# A nanobody against a Streptococcus TetR family regulator, step by step

The target was a TetR family transcriptional regulator from Streptococcus.

Target sequence: MSYFEERFQQIYEKFLFSLKIYSYDSSRREACYQDCLGEMDSLFLRHDTHDLFAKKLLDCKNAFQRKVKKAYLGI

Starting nanobody (VHH), numbered sequentially rather than by an antibody scheme: QVQLQESGGGLVQAGGSLRLSCKASGITSSFYIVTWYRQAPGKERELVALITSSGLTYTVDSVKGRFTISRDNVQNTVYLEMNNLKPEDTAVYYCNALEVNSLVEYWGQGTQVTVSS

Predicted complex (target, then binder):
């Protein structure tokens, strides 16, 4: 879990970095948002888990994607 | 409370160098994006450079190759090294810290940089 949390955090911080750079370009901000969501989905899908950890990993991904959406709408 | 203090500003001749520091106190999180902004009289504040907690950096094209942002996590200090300064770099320079999980922003009071021709 700490490995995946660290990876999701890195993807999230890269997204925030991009939002600050593209503060006046709504088209690039939307592309960065969709790319961020997609990168988190890809990280989840690459890890073939079939048990309780699959549920926890999905919950972690969804929690991070909610943070991403909150940041996108607020900054 | 997080507080940011800029230092290192001053008067310098064109072609000269300065190093700005942004020292943070009261930091309880390890996840901050630190951004340097500048604002010249009569102009809008503009982003100059930023650095993430992991050390990813960006500098705007107008200062690329002349300004370098870096951080020292032991001293909780972010630096902006400014070389080959030009009169158009004259501005008040502000540091900003964004705590990435809460999205709370903190601002320093600014430091004046004046580049004489």

All structures and binding outcomes described here were computed, and none was measured.

Step 1. The mutation L50F, in CDR2 of the starting nanobody, greatly reduced predicted binding. The leucine had rested against target F17 and K20, whereas the phenylalanine variant could not be placed on the target with confidence. An aromatic ring can be a good partner for another phenylalanine, but it is larger and more rigid than leucine and may have fitted this space poorly. The starting design remained the incumbent, the best design so far.

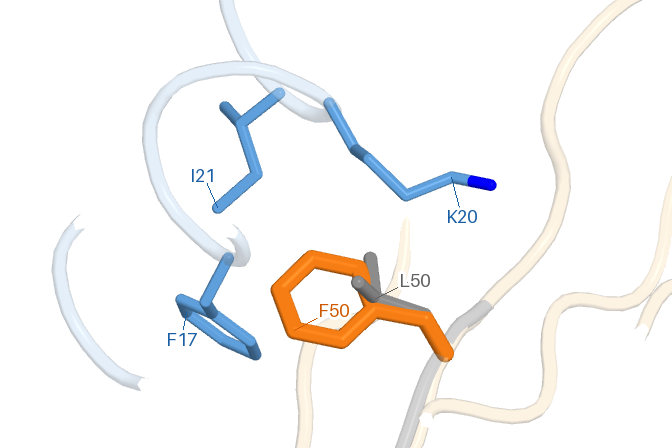
L50F near target F17, K20 and I21, with the variant laid onto the earlier pose, the old side chain in gray, the new one in orange and target residues in blue. Dashes in these pictures mark polar contacts in a single prediction; only those that persist from model to model count as bonds in the text.

Step 2. T57S, also in CDR2, improved predicted binding. The mutation removed a methyl group and kept the hydroxyl, and both residues only grazed target F17. The new contacts appeared elsewhere, as binder I33 met target F17 and binder L50 reached target I21. Losing the branched side chain may have let the nanobody settle against this hydrophobic patch, although the contacts at position 57 itself did not explain the gain. The T57S variant became the incumbent.

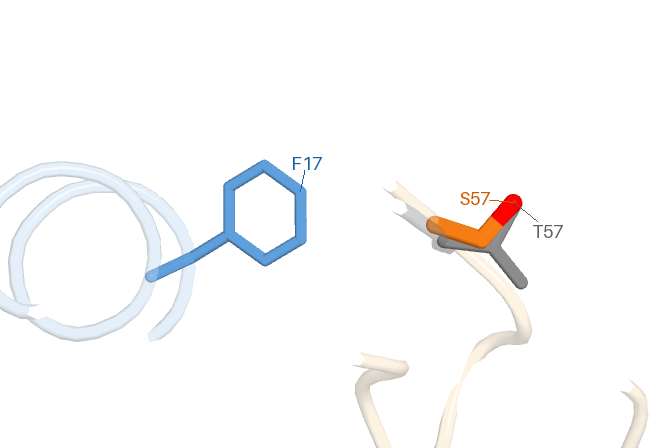
T57S beside target F17.

Step 3. With T35W/N101Q, in CDR1 and CDR3 respectively, predicted binding was sharply reduced. Binder T35 had lain against target K20, and binder N101 had formed a hydrogen bond with target K67. No reliable pose emerged for the variant. Tryptophan may have been too bulky for the space beside K20, and glutamine's extra methylene may have misplaced the amide, but the two effects could not be separated. Neither mutation was kept.

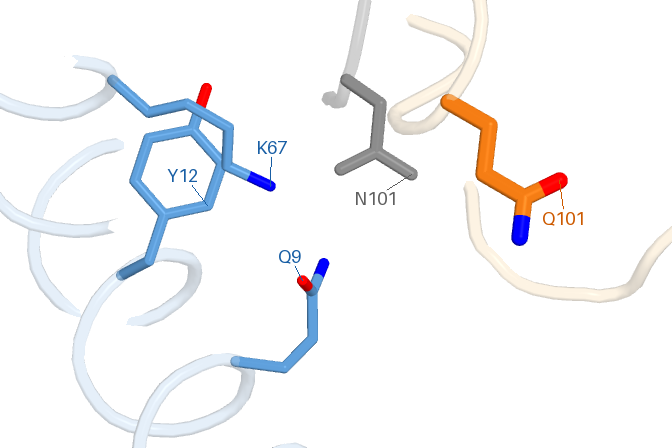
N101Q with target Q9, Y12 and K67, the variant superposed on the earlier design's pose.

Step 4. L50F, now on the design carrying S57, again reduced predicted binding by a wide margin. In this incumbent, binder L50 touched target F17, K20 and I21, and replacing it left the position of the nanobody uncertain. The serine at position 57 had apparently not made the ring acceptable, and the leucine stayed.

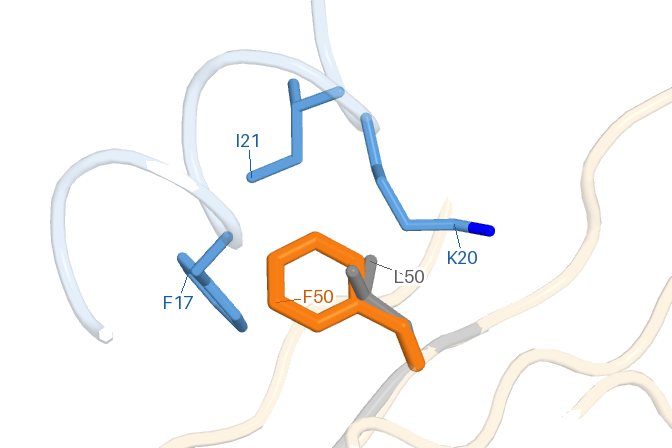
L50F in the S57 background, overlaid on the earlier pose with target F17, K20 and I21.

Step 5. The CDR2 mutation S54R improved predicted binding. The serine had made no consistent contact with the target, while the arginine formed salt bridges with target E6 and E13 and lay against Q10 and E13. These residues sat on successive turns of a helix, an acidic and polar strip well suited to a long, positively charged side chain. Binder S53 lost its hydrogen bond to E13, but the new charge pairs probably outweighed that loss. R54 joined S57 in the incumbent.

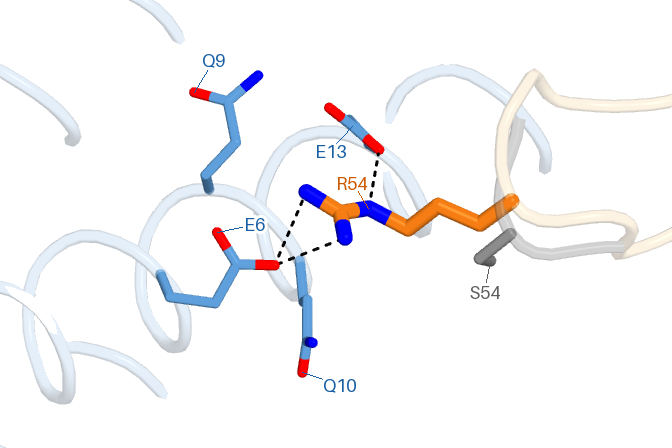
S54R with target E6, Q9, Q10 and E13.

Step 6. After L98K in CDR3, predicted binding was greatly reduced. The leucine had only brushed target L16, K20 and I75, and the lysine found no steady partner. The whole pose shifted: binder L50 lost contact with target K20 and I21, and binder R54 no longer packed against target E13. A positive charge was probably unwelcome beside two hydrophobic residues and another lysine, so even a lightly engaged position could matter. The incumbent was retained.

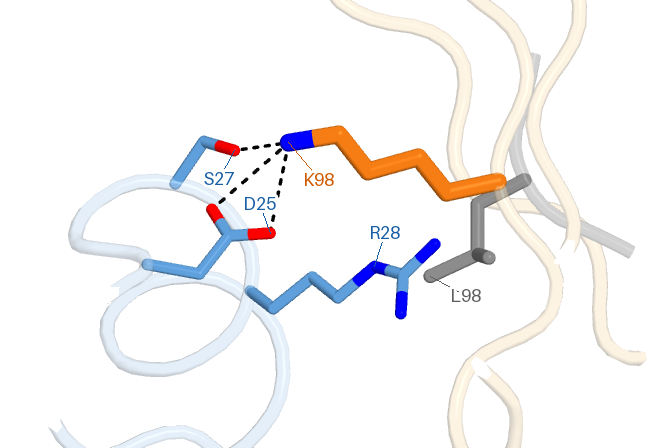
L98K with target D25, S27 and R28, the old binder laid onto the new pose.

Step 7. Y58T, in CDR2, reduced predicted binding. Threonine still touched target F17 and I21, as tyrosine had, but binder L50 lost its contact with I21. The small side chain probably covered less of the hydrophobic patch than the broad ring did, even with the same partners. Y58 was kept.

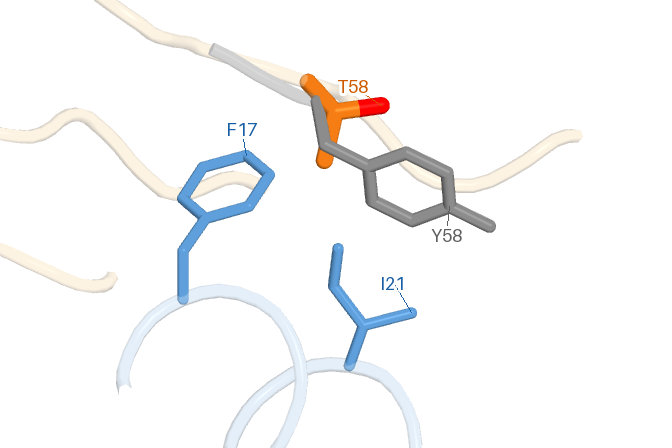
Y58T beside target F17 and I21.

Step 8. When V100P was introduced in CDR3, predicted binding was reduced. Proline preserved the backbone hydrogen bond to target Y12 and the contacts with E13 and L16, but gave up valine's packing against Y12. Binder R54 also lost both its salt bridge and its packing with target E13. Proline restricts the backbone, and a small change in loop shape may have been felt as far away as CDR2. The mutation was dropped.

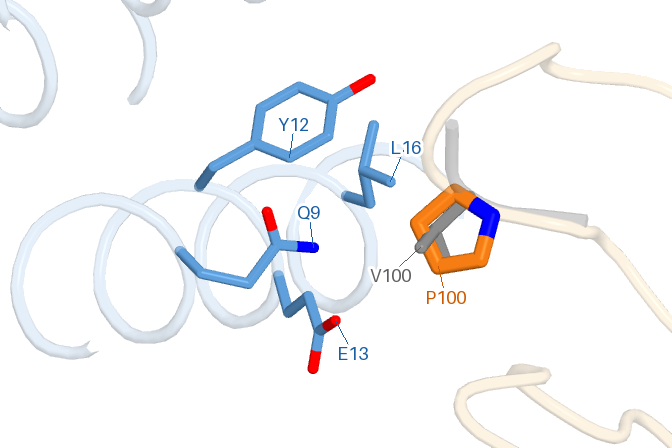
V100P among target Q9, Y12, E13 and L16.

Step 9. Y58G strongly reduced predicted binding. Where tyrosine had covered target F17 and I21, glycine kept only a marginal contact with F17. The penalty was larger than for threonine, consistent with a cost that grew as more side-chain surface was removed, though glycine's flexibility could also have contributed. The incumbent stood.

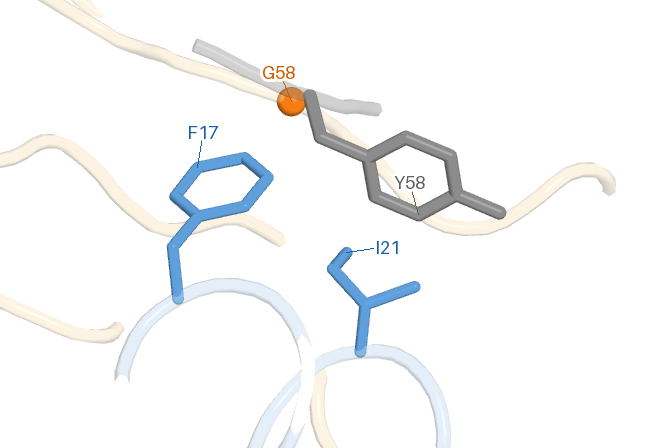
Y58G with target F17 and I21.

Step 10. The pair Y58H/L103F left predicted binding much reduced. Histidine kept the contacts with target F17 and I21. In CDR3, phenylalanine kept the leucine's contacts with target L16 and A71 and exchanged K70 for I75. These modest differences did not explain so large a loss. Histidine may have been too polar for its patch, or phenylalanine the wrong shape for its site, and neither could be blamed alone. Both were discarded.

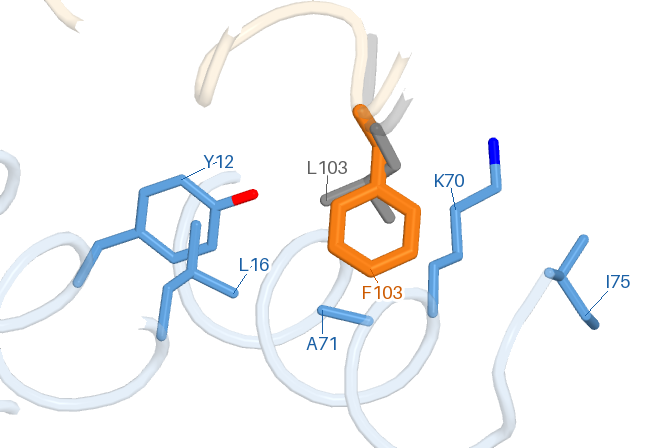
L103F with target Y12, L16, K70, A71 and I75.

Step 11. With Y58F, predicted binding was essentially unchanged. Phenylalanine lay against target F17 and I21 just as tyrosine had, and binder F31 picked up a contact with target E13. Taken with the threonine and glycine variants, this suggested that the ring did the work at position 58 and the hydroxyl was dispensable. The incumbent kept its tyrosine.

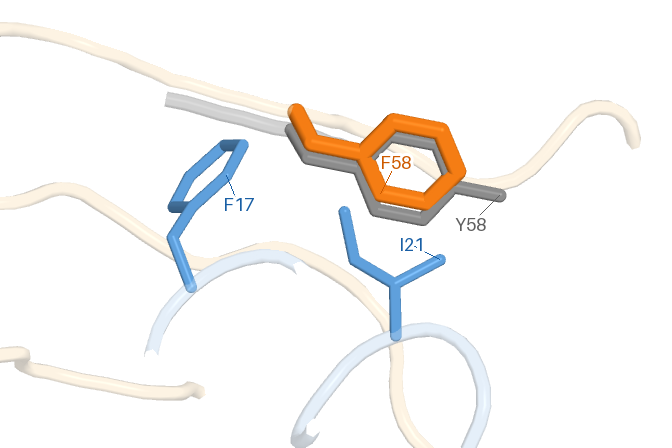
Y58F next to target F17 and I21.

Step 12. F31S/S57I, in CDR1 and CDR2, improved predicted binding. Binder F31 had only skimmed target E13, whereas serine formed a hydrogen bond with it, a natural pairing of hydroxyl and carboxylate. Isoleucine at position 57, like the serine before it, scarcely reached target F17. Elsewhere, binder L56 gained a contact with target K14, and binder L50 lost those with K20 and I21. Because the mutations came together, neither could take the credit alone. Both entered the incumbent alongside R54.

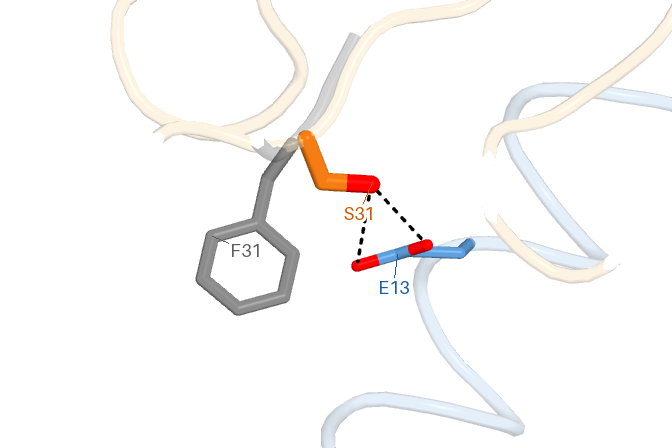
F31S beside target E13.

Step 13. I57F left predicted binding about the same. The ring made only the faint contact with target F17 that isoleucine had made. Binder L50 regained its contacts with target K20 and I21 without a clear benefit, so those contacts seemed a poor guide to the outcome. Position 57 apparently had room for a larger residue at the edge of the interface. I57 was carried forward.

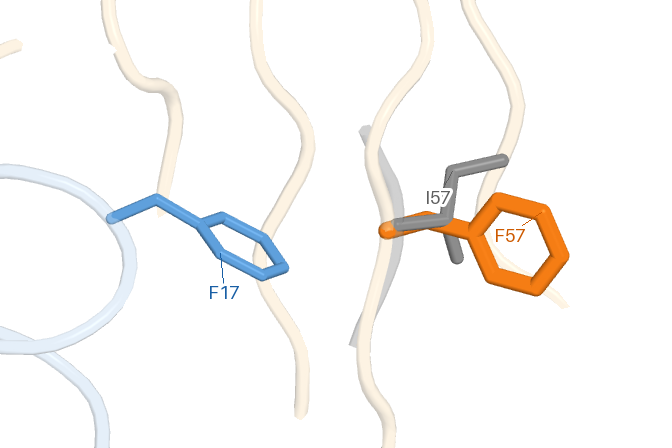
I57F near target F17.

Step 14. Following S31A, predicted binding was effectively unchanged. Alanine could not make the serine's hydrogen bond and was left with only slight contact to target E13. That bond therefore seemed to contribute little. The gain in step 12 could have come from removing the phenylalanine, from adding I57, or from both. S31 remained in the incumbent.

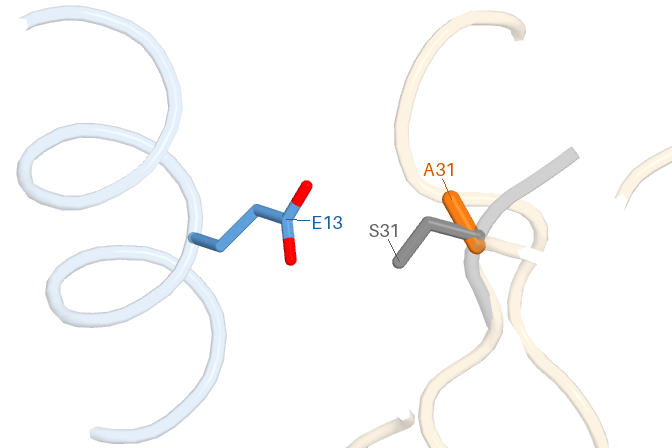
S31A with target E13.

Step 15. L50F, this time alongside S31, R54 and I57, greatly reduced predicted binding. Here a pose was obtained, in which the ring touched target F17, K20 and I21, where leucine had touched only F17. Binder T35 gained a hydrogen bond to K20, but binder N96 lost its own. Binder L56 also came away from target K14, and binder L103 from target L16. The larger residue appeared to gain its contacts by disturbing the fit around it, and L50 was retained.

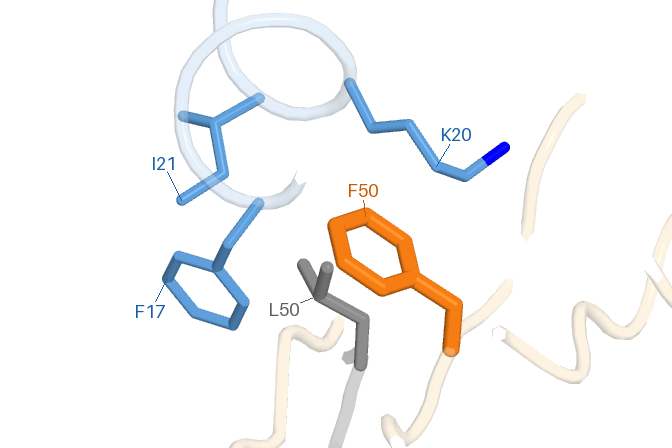
L50F in the S31, R54 and I57 background, with target F17, K20 and I21.

Step 16. The CDR3 pair V100I/L103I reduced predicted binding severely. Isoleucine at position 100 kept the valine's backbone hydrogen bond to target Y12 and its contacts with E13 and L16. At position 103, isoleucine kept A71 but left L16 for K70 and I75, and binder L98 also gained a contact with I75. Farther off, binder S31 lost its hydrogen bond to target E13, while binder R54 and L56 lost their contacts with target Q10 and K14, respectively. Two conservative changes in shape may have altered how the nanobody sat, though their separate shares were unknown. Neither was carried forward.

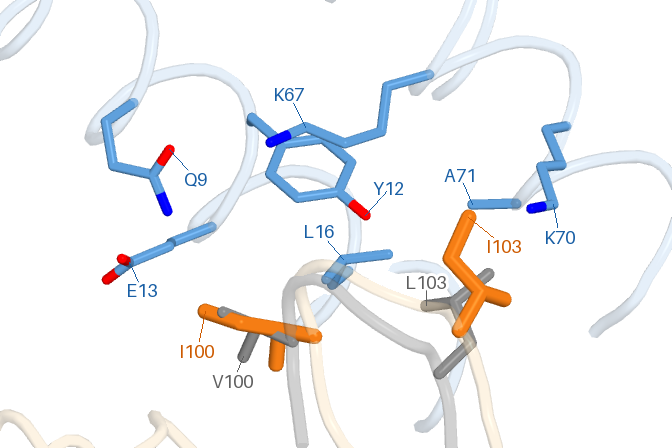
V100I/L103I with target Q9, Y12, E13, L16, K67, K70 and A71.

Step 17. With T35R in CDR1, predicted binding was greatly reduced. The threonine had sat just within reach of target K20, and the arginine variant gave no trustworthy pose. Crowding, as suspected for tryptophan in step 3, and repulsion between two positive charges were both plausible causes. The incumbent stayed in place.

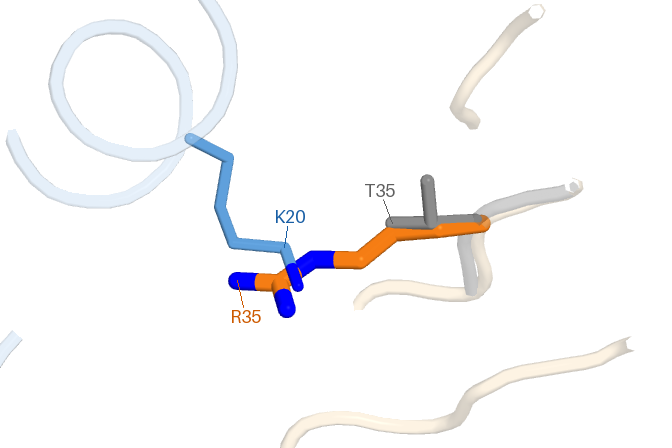
T35R near target K20, with the variant placed on the earlier design's pose.

The best design overall was the incumbent from step 12. It differed from the starting nanobody by F31S/S54R/T57I, with position 57 having passed through serine. Its predicted binding was greatly improved over the start, and its interface was modelled with confidence.

Final sequence: QVQLQESGGGLVQAGGSLRLSCKASGITSSSYIVTWYRQAPGKERELVALITSRGLIYTVDSVKGRFTISRDNVQNTVYLEMNNLKPEDTAVYYCNALEVNSLVEYWGQGTQVTVSS

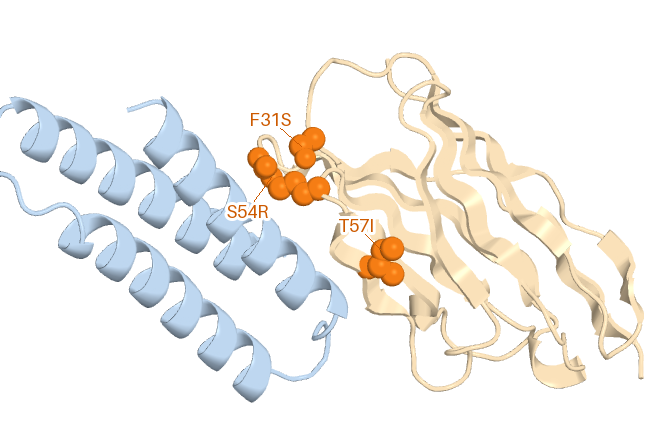
The whole final complex, with the target in pale blue, the binder in pale orange and the side chains changed by F31S/S54R/T57I as orange spheres.

For this target, the predictions favored a long, positive side chain at binder position 54, where arginine paired with target E6 and E13. They also favored hydrophobic cover over target F17 and I21, supplied by binder L50, T52, L56 and Y58, with leucine at 50 and either tyrosine or phenylalanine at 58. In CDR3, the aliphatic V100 and L103 covered target L16, V100 made a backbone hydrogen bond to Y12, and N101 hydrogen-bonded to Q9 and K67. Target K20 was met by polar and acidic partners: binder Y37, N96 and E105. Binder positions 31 and 57 allowed more choice, with serine or alanine at the first and isoleucine or phenylalanine at the second.

The predictions disfavored phenylalanine at binder position 50, small residues at 58, proline at 100, and a positive charge at 35 or 98, both close to target K20. They also weighed against T35W/N101Q, Y58H/L103F and V100I/L103I, although these mutations were assessed only as pairs.